Client: The target is a MerR family transcriptional regulator from Bacillales, possibly just one domain: MKRISQRRVSHLIESLRDKKVMMIGTVAEITGLSERQIRYYEQKQLIFPFRTATGNRKYSFSDIEKLIEIAEKVEEGVRTSEILEDLNRAERSSISNKELIQGQINSHFRQSGRK

The starting design is a 69-residue minibinder: MDDEEEKRLARAIKKLERAALELFAELGKEEGGSEDPVEVAIEFLRLFLRIVRRLMRRFRRRRRRRRDD

Co-folded model of the target and the binder:
């Protein structure tokens, strides 16, 4: 039960980390970026805020983490096109890793005969 | 100069804390499961601290870069 409960809590926190709850002004104060910079990174497809019915932008804690990483790379002189490629590569690697692990899951230790 | 950036960092962390507490309070209202609230709070604290560590690292890098000039 504890292992199952921990897994559900982790999924809940991941969902909440992605929940769009912060206005652009709050995000700017947390990250130290100007609102103009944050909108520019959206234009470059580095982040994807939620747009409310009134057109306001909402951001998640996951967006905060991305924005901090983007700001660090820009300060090091990395171009936004290169940052986008790095983010896309990391996402592809994560998906490929999951598929490989699942495809090699082996049940030989606990052959129950249920199938 | 360092004082001003340090104050900005403190304000950023305070703003992050407020946002995190508001989200955690929403969890208590909309949570339909019977998860252990201590485990949920610990995992939420880990999320908050991970972002604080990123902010602190960026702050230290900016100070180091200035010193190296």
């Amino acid at each position: 039960m504890k292992r199952i409960s921990q897994r559900r809590v982790s999924h809940l926190i991941e969902s909440l980390r992605d929940k769009k709850v912060m206005m652009i002004g709050t995000v700017a104060e947390i990250t130290g970026l100007s609102e103009r910079q944050i909108r520019y990174y959206e234009q470059k497809q580095l982040i994807f805020p939620f747009r409310t019915a009134t057109g306001n932008r909402k951001y998640s804690f996951s967006d905060i983490e991305k924005l901090i990483e983007i700001a660090e790379k820009v300060e090091e002189g990395v171009r936004t096109s290169e940052i986008l490629e790095d983010l896309n590569r990391a996402e592809r690697s994560s998906i490929s890793n999951k598929e490989l692990i699942q495809g090699q899951i082996n049940s030989h230790f606990r052959q129950s005969g249920r199938k | 100069m360092d004082d001003e950036e340090e104050k900005r960092l403190a304000r950023a962390i305070k703003k992050l804390e407020r946002a995190a507490l508001e989200l955690f309070a929403e969890l208590g209202k909309e949570e339909g499961g019977s998860e252990d609230p201590v485990e949920v709070a610990i995992e939420f604290l880990r999320l908050f601290l991970r972002i604080v560590r990123r902010l602190m690292r960026r702050f230290r890098r900016r100070r180091r870069r200035r010193r190296d000039d």

Where do they meet?

Consultant: The binder's two helices cover a hydrophobic target patch that includes L12, L16, I30, F61 and I68. Arginines along the second helix face the target's acidic E65, E72, E75 and E76. All structures and binding effects here come from prediction, not laboratory measurement. Each mutant is compared with the reference, the best binder so far.

Client: How do E39S and L47Y, in the second helix, affect recognition of the target?

Consultant: Predicted recognition suffers. S39 still touches target V9, while Y47 keeps target R17, adds F61 and hydrogen-bonds to E65. However, binder A20, L27 and E43 lose packing, so the larger ring may unsettle the fit elsewhere.

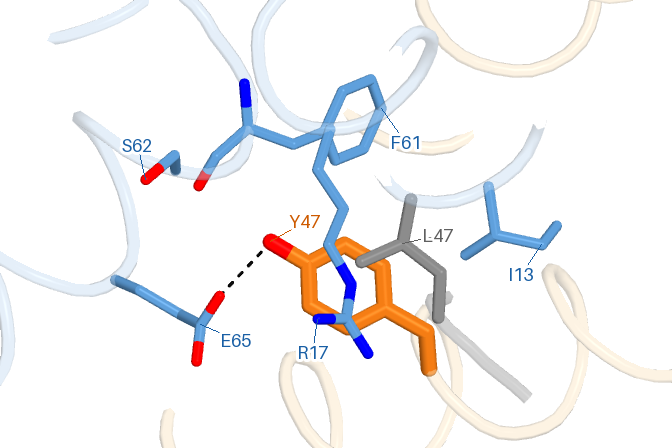
L47Y near target R17, F61 and E65, with the old side chain gray, the new one orange and target residues blue. These views use one predicted model apiece and draw its polar contacts as dashes; only those that persist from model to model count as bonds in the text.

Client: If we swap in A19W and R62K, does the binder hold on differently?

Consultant: Yes, it is predicted to lose hold. In the first helix, W19 adds target V21 and F61 to alanine's contact with M22. But K62 no longer pairs with target E75, and binder R54 loses its salt bridge to target E65, perhaps outweighing the extra packing.

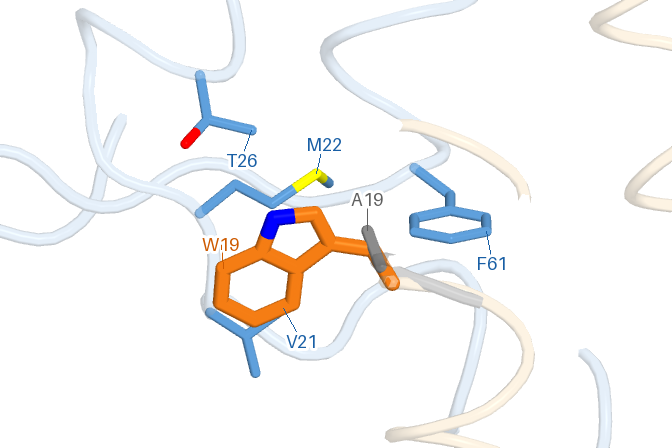
A19W beside target V21, M22 and F61.

Client: Does the A10E, A12Y, E35V, F44L mutant bind less well than the reference?

Consultant: Yes, far less well in the model. Y12 trades target I30 for E29, and V35, in the connecting loop, gives up a salt bridge to target R8. L44 packs against target L16, and position 10 stays out of contact. Binder R54 also loses its salt bridge, leaving several possible causes.

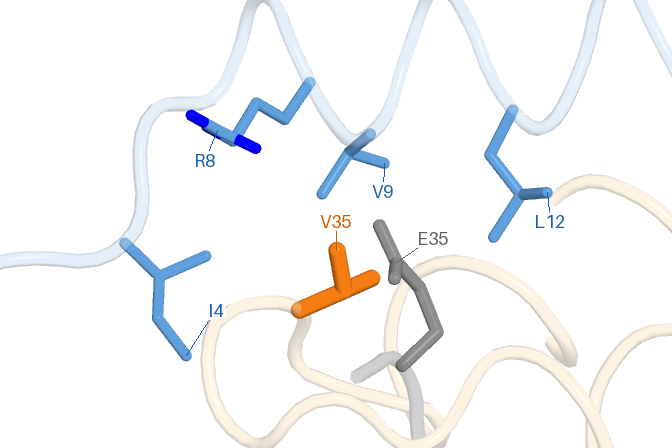
E35V near target R8, V9 and L12.

Client: What do E26Q and R54L do to recognition?

Consultant: Predicted recognition improves, making this the reference. L54 gives up arginine's salt bridge to target E65 but still lies against E65 and I68, and binder I51 and R58 gain contacts. Leucine plausibly suits this partly hydrophobic spot, although Q26, which grazes target K19, may contribute.

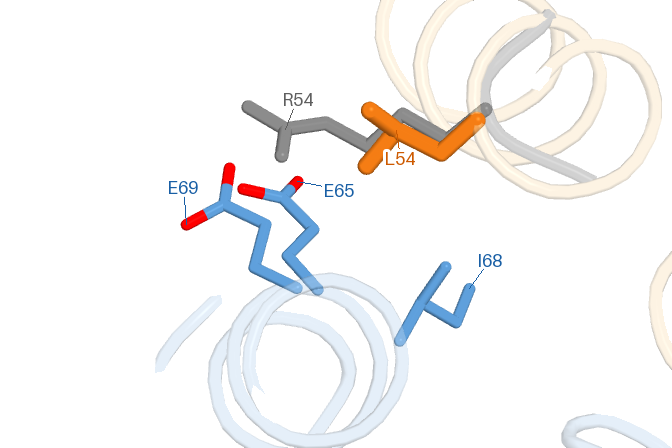
R54L beside target E65, I68 and E69.

Client: With A12L, E35A, E43L and R65L, does the hold change?

Consultant: Yes, the predicted hold is far weaker, and the model cannot place the binder reliably. Previously, A12 and E43 touched target I30 and I13, while E35 and R65 paired with target R8 and E75. Removing both charge pairs may matter, but there are no trustworthy new contacts to inspect.

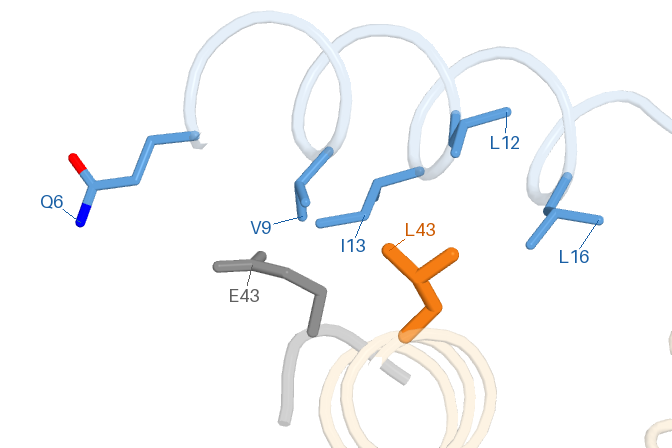
E43L near target V9, I13 and L16.

Client: Does the K15A, V38R, L54V, R58Q mutant bind any less well?

Consultant: Yes, predicted binding falls. A15 loses the salt bridge to target E29, and the shorter V54 keeps target I68 but not E65. Q58 retains a hydrogen bond to the target's T31 backbone, yet loses arginine's packing and its pairing with E75. Position 38 makes no lasting contact either way.

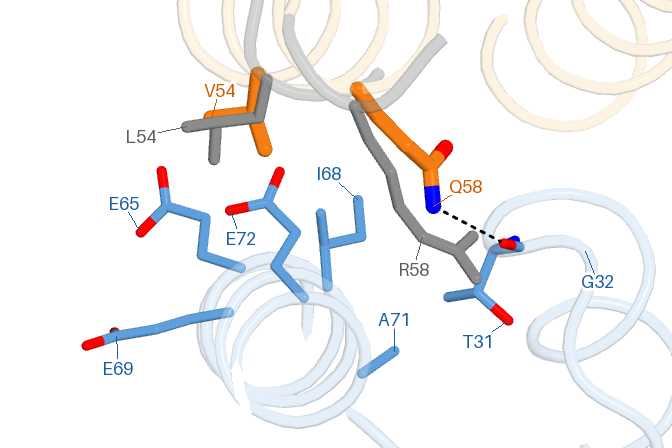
R58Q and L54V near target T31, E65, I68 and E72.

Client: Can you explain how A12N, S34I, L47I and I51V affect recognition?

Consultant: Recognition improves in the model, so all four carry into the new reference. N12 keeps target I30, and its amide adds a hydrogen bond to the E29 backbone. I47 adds target L16 to R17 and F61, while V51 drops target F61 and E65, keeping I64. Loop residue I34 has no steady partner. The branched side chains may fit better together, but no single mutation can take the credit.

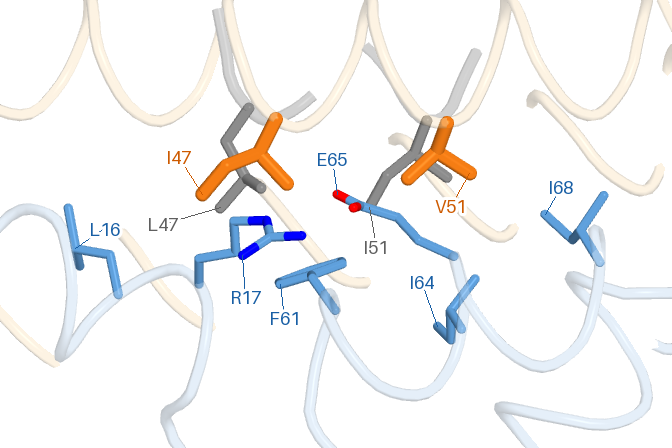
I51V and L47I near target L16, F61 and I64.

Client: If we introduce A19E, R50H, R57S and R65A, is the hold different?

Consultant: Yes, it is predicted to loosen. E19 trades target F61 for M22, T26 and I30, putting a charge into largely nonpolar surroundings. H50 hydrogen-bonds to target E65 in place of a salt bridge, and S57 and A65 lose those to target E72 and E75. The acidic stretch probably favors the arginines.

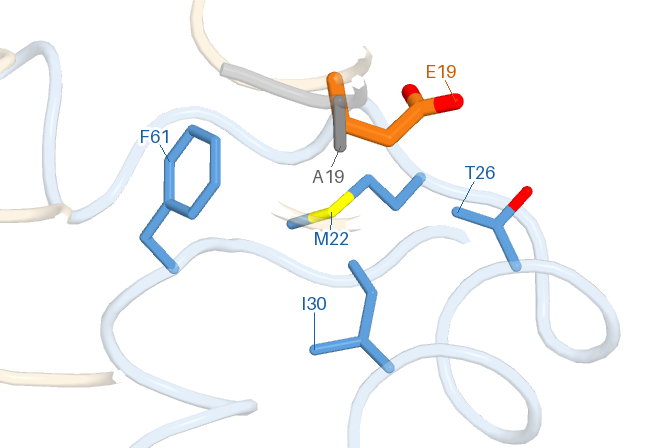
A19E near target M22, I30 and F61.

Client: Does the E4A, R58L mutant bind less well?

Consultant: Yes, according to the prediction. Position 4 is away from the interface. L58 packs against target I68, A71 and E72, but cannot reproduce arginine's bonds to the T31 backbone and E75. Binder N12 also loses its hydrogen bond. The polar interactions seem more valuable than the added packing.

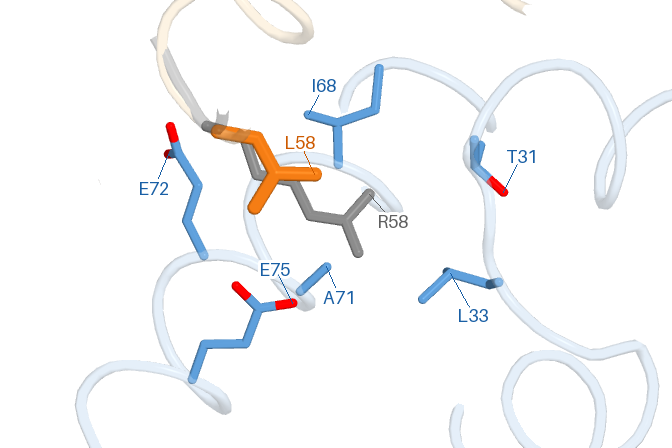
R58L near target T31, I68, E72 and E75.

Client: How does recognition respond to E30P, E35V, E43Y and L55Q?

Consultant: Predicted recognition suffers badly, and the binder shifts position. Y43 leaves target I13 and L16 to hydrogen-bond with R17 and E65. Q55 swaps packing on target I68 for a bond to the I30 backbone, and V35 loses a hydrogen bond to target S5. P30 makes no steady contact and may distort the first helix's end. The new bonds apparently cannot offset these losses.

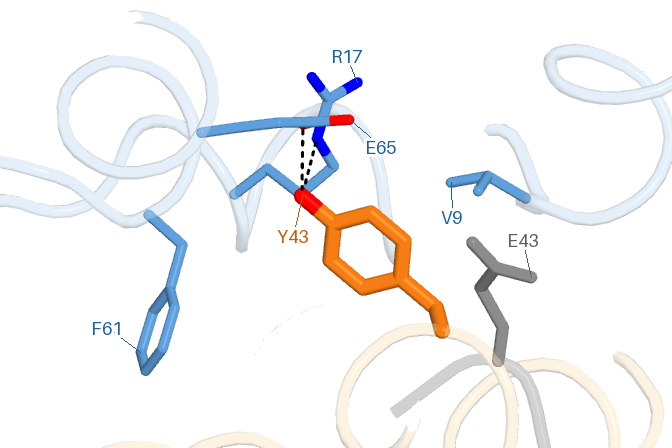
E43Y near target V9, R17 and E65, with the old binder laid onto the new pose.

Client: Do K15I, L16Q, A20F and L23E alter the hold?

Consultant: Yes, the predicted hold is much poorer, with no dependable placement. In the reference's first helix, K15 pairs with target E29, and L16, A20 and L23 all border target F61. Making both leucines polar probably undermines that hydrophobic contact, and phenylalanine may crowd it.

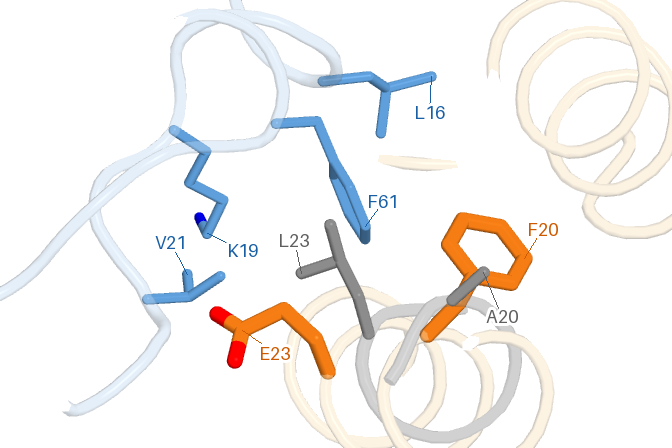
L23E and A20F near target V21 and F61, with the mutant laid onto the earlier design's pose.

Client: Does the N12R, I42R, L54A, M56E mutant bind less well than the reference?

Consultant: Yes, much less well, the model suggests. R12 touches target I30 and G32 but loses the bond to the E29 backbone. A54 keeps only target I68, where leucine also reached E65 and E69. Positions 42 and 56 make no steady target contact, though new charges there could disturb the binder's fold.

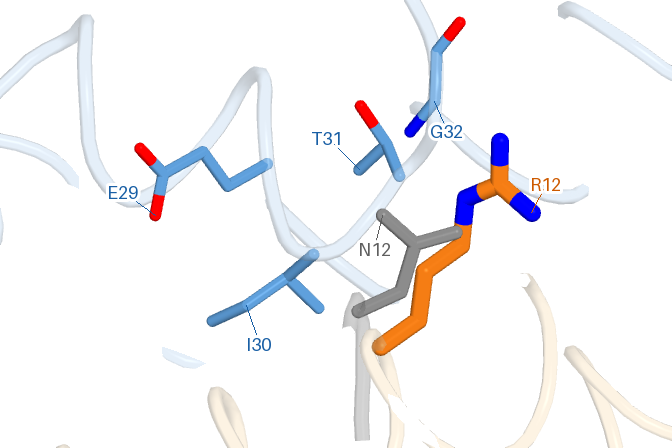
N12R beside target E29, I30 and G32.

Client: What is the effect of E4A and F24G on recognition?

Consultant: Predicted recognition declines. Neither first-helix position has a steady target partner before or after, so direct contacts don't explain it. Glycine may destabilize the helix or remove internal packing; neighboring binder L23 does lose target K19.

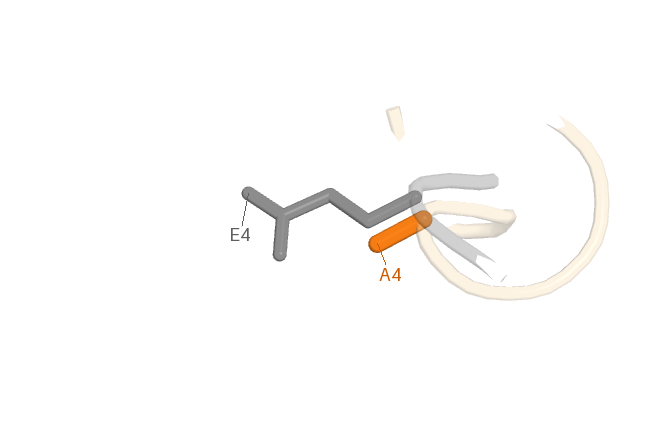
E4A, with no target residue close enough to draw.

Client: If we swap in E31Y, F44Y, V51I and R61Y, does the hold change?

Consultant: Yes, the modelled hold weakens. Y31 in the loop only brushes target K19, Y44 keeps target L16, and I51 regains target F61 and E65. Y61 touches target E76 but loses arginine's salt bridges to E72 and E76, a plausible cost. Binder N12's hydrogen bond also disappears.

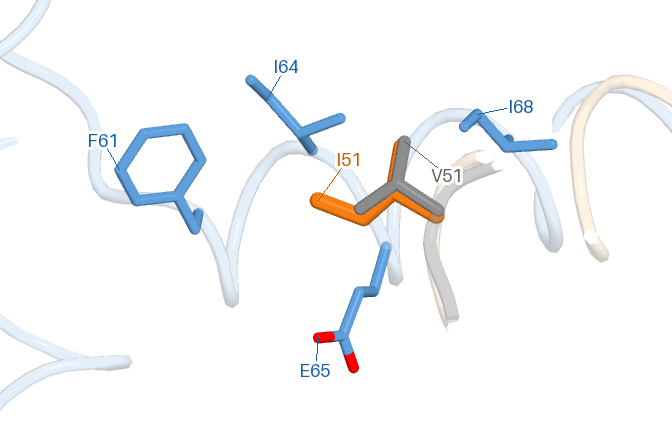
V51I near target F61, I64 and E65.

Client: Does the K15A, E39D mutant bind any less well?

Consultant: No, about as well in the prediction, and the reference stays. A15 lies against target E29 and I30, while binder R18 takes over the salt bridge to E29, perhaps compensating. Position 39 remains marginal, skimming target I13 instead of V9.

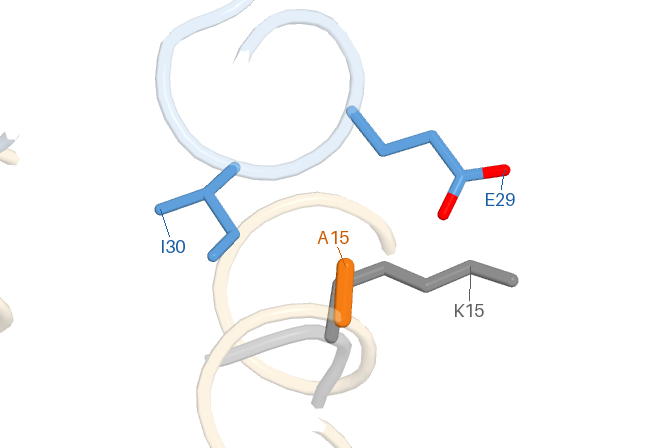
K15A beside target E29 and I30.

Client: How do E35V and R58L affect recognition?

Consultant: Predicted recognition suffers. V35 exchanges the hydrogen bond to target S5 for packing on L12. L58 again gains target E72 but loses T31 and E75, and binder N12 again loses its hydrogen bond. The repetition points toward keeping R58, although it is never changed alone.

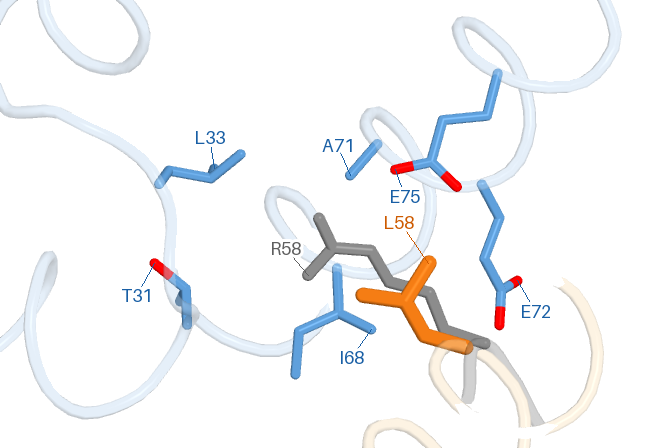
R58L near target T31, I68, E72 and E75.

Client: Which design comes out best overall?

Consultant: The one carrying E26Q and R54L plus A12N, S34I, L47I and I51V. It is predicted to bind better than the start, with a confidently modelled interface: MDDEEEKRLARNIKKLERAALELFAQLGKEEGGIEDPVEVAIEFLRIFLRVVRLLMRRFRRRRRRRRDD

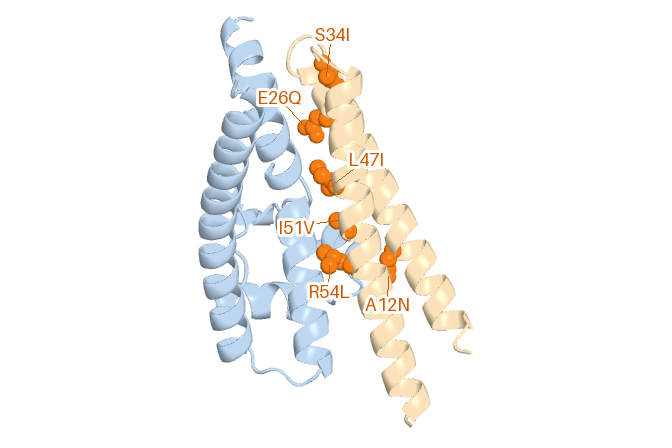
The whole final complex, target pale blue and binder pale orange, with side chains that differ from the start as orange spheres.

Client: What does this target want from a binder?

Consultant: The predictions favor a hydrophobic center: binder L16, L23 and I47 around target F61, V51 on target I64, and L54 and L55 on target I68. Beside it, they favor arginines at binder positions 50, 57, 58, 61, 62 and 65, facing the target's glutamates. At the edges, binder N12 and E35 supply hydrogen bonds, while K15 looks replaceable.

They disfavor polar replacements for the central leucines, shrinking L54, removing those arginines, large residues at 12, aromatics at 19, 43 or 47, and glycine or proline in the first helix. Since every mutant combines mutations, these preferences remain inferences.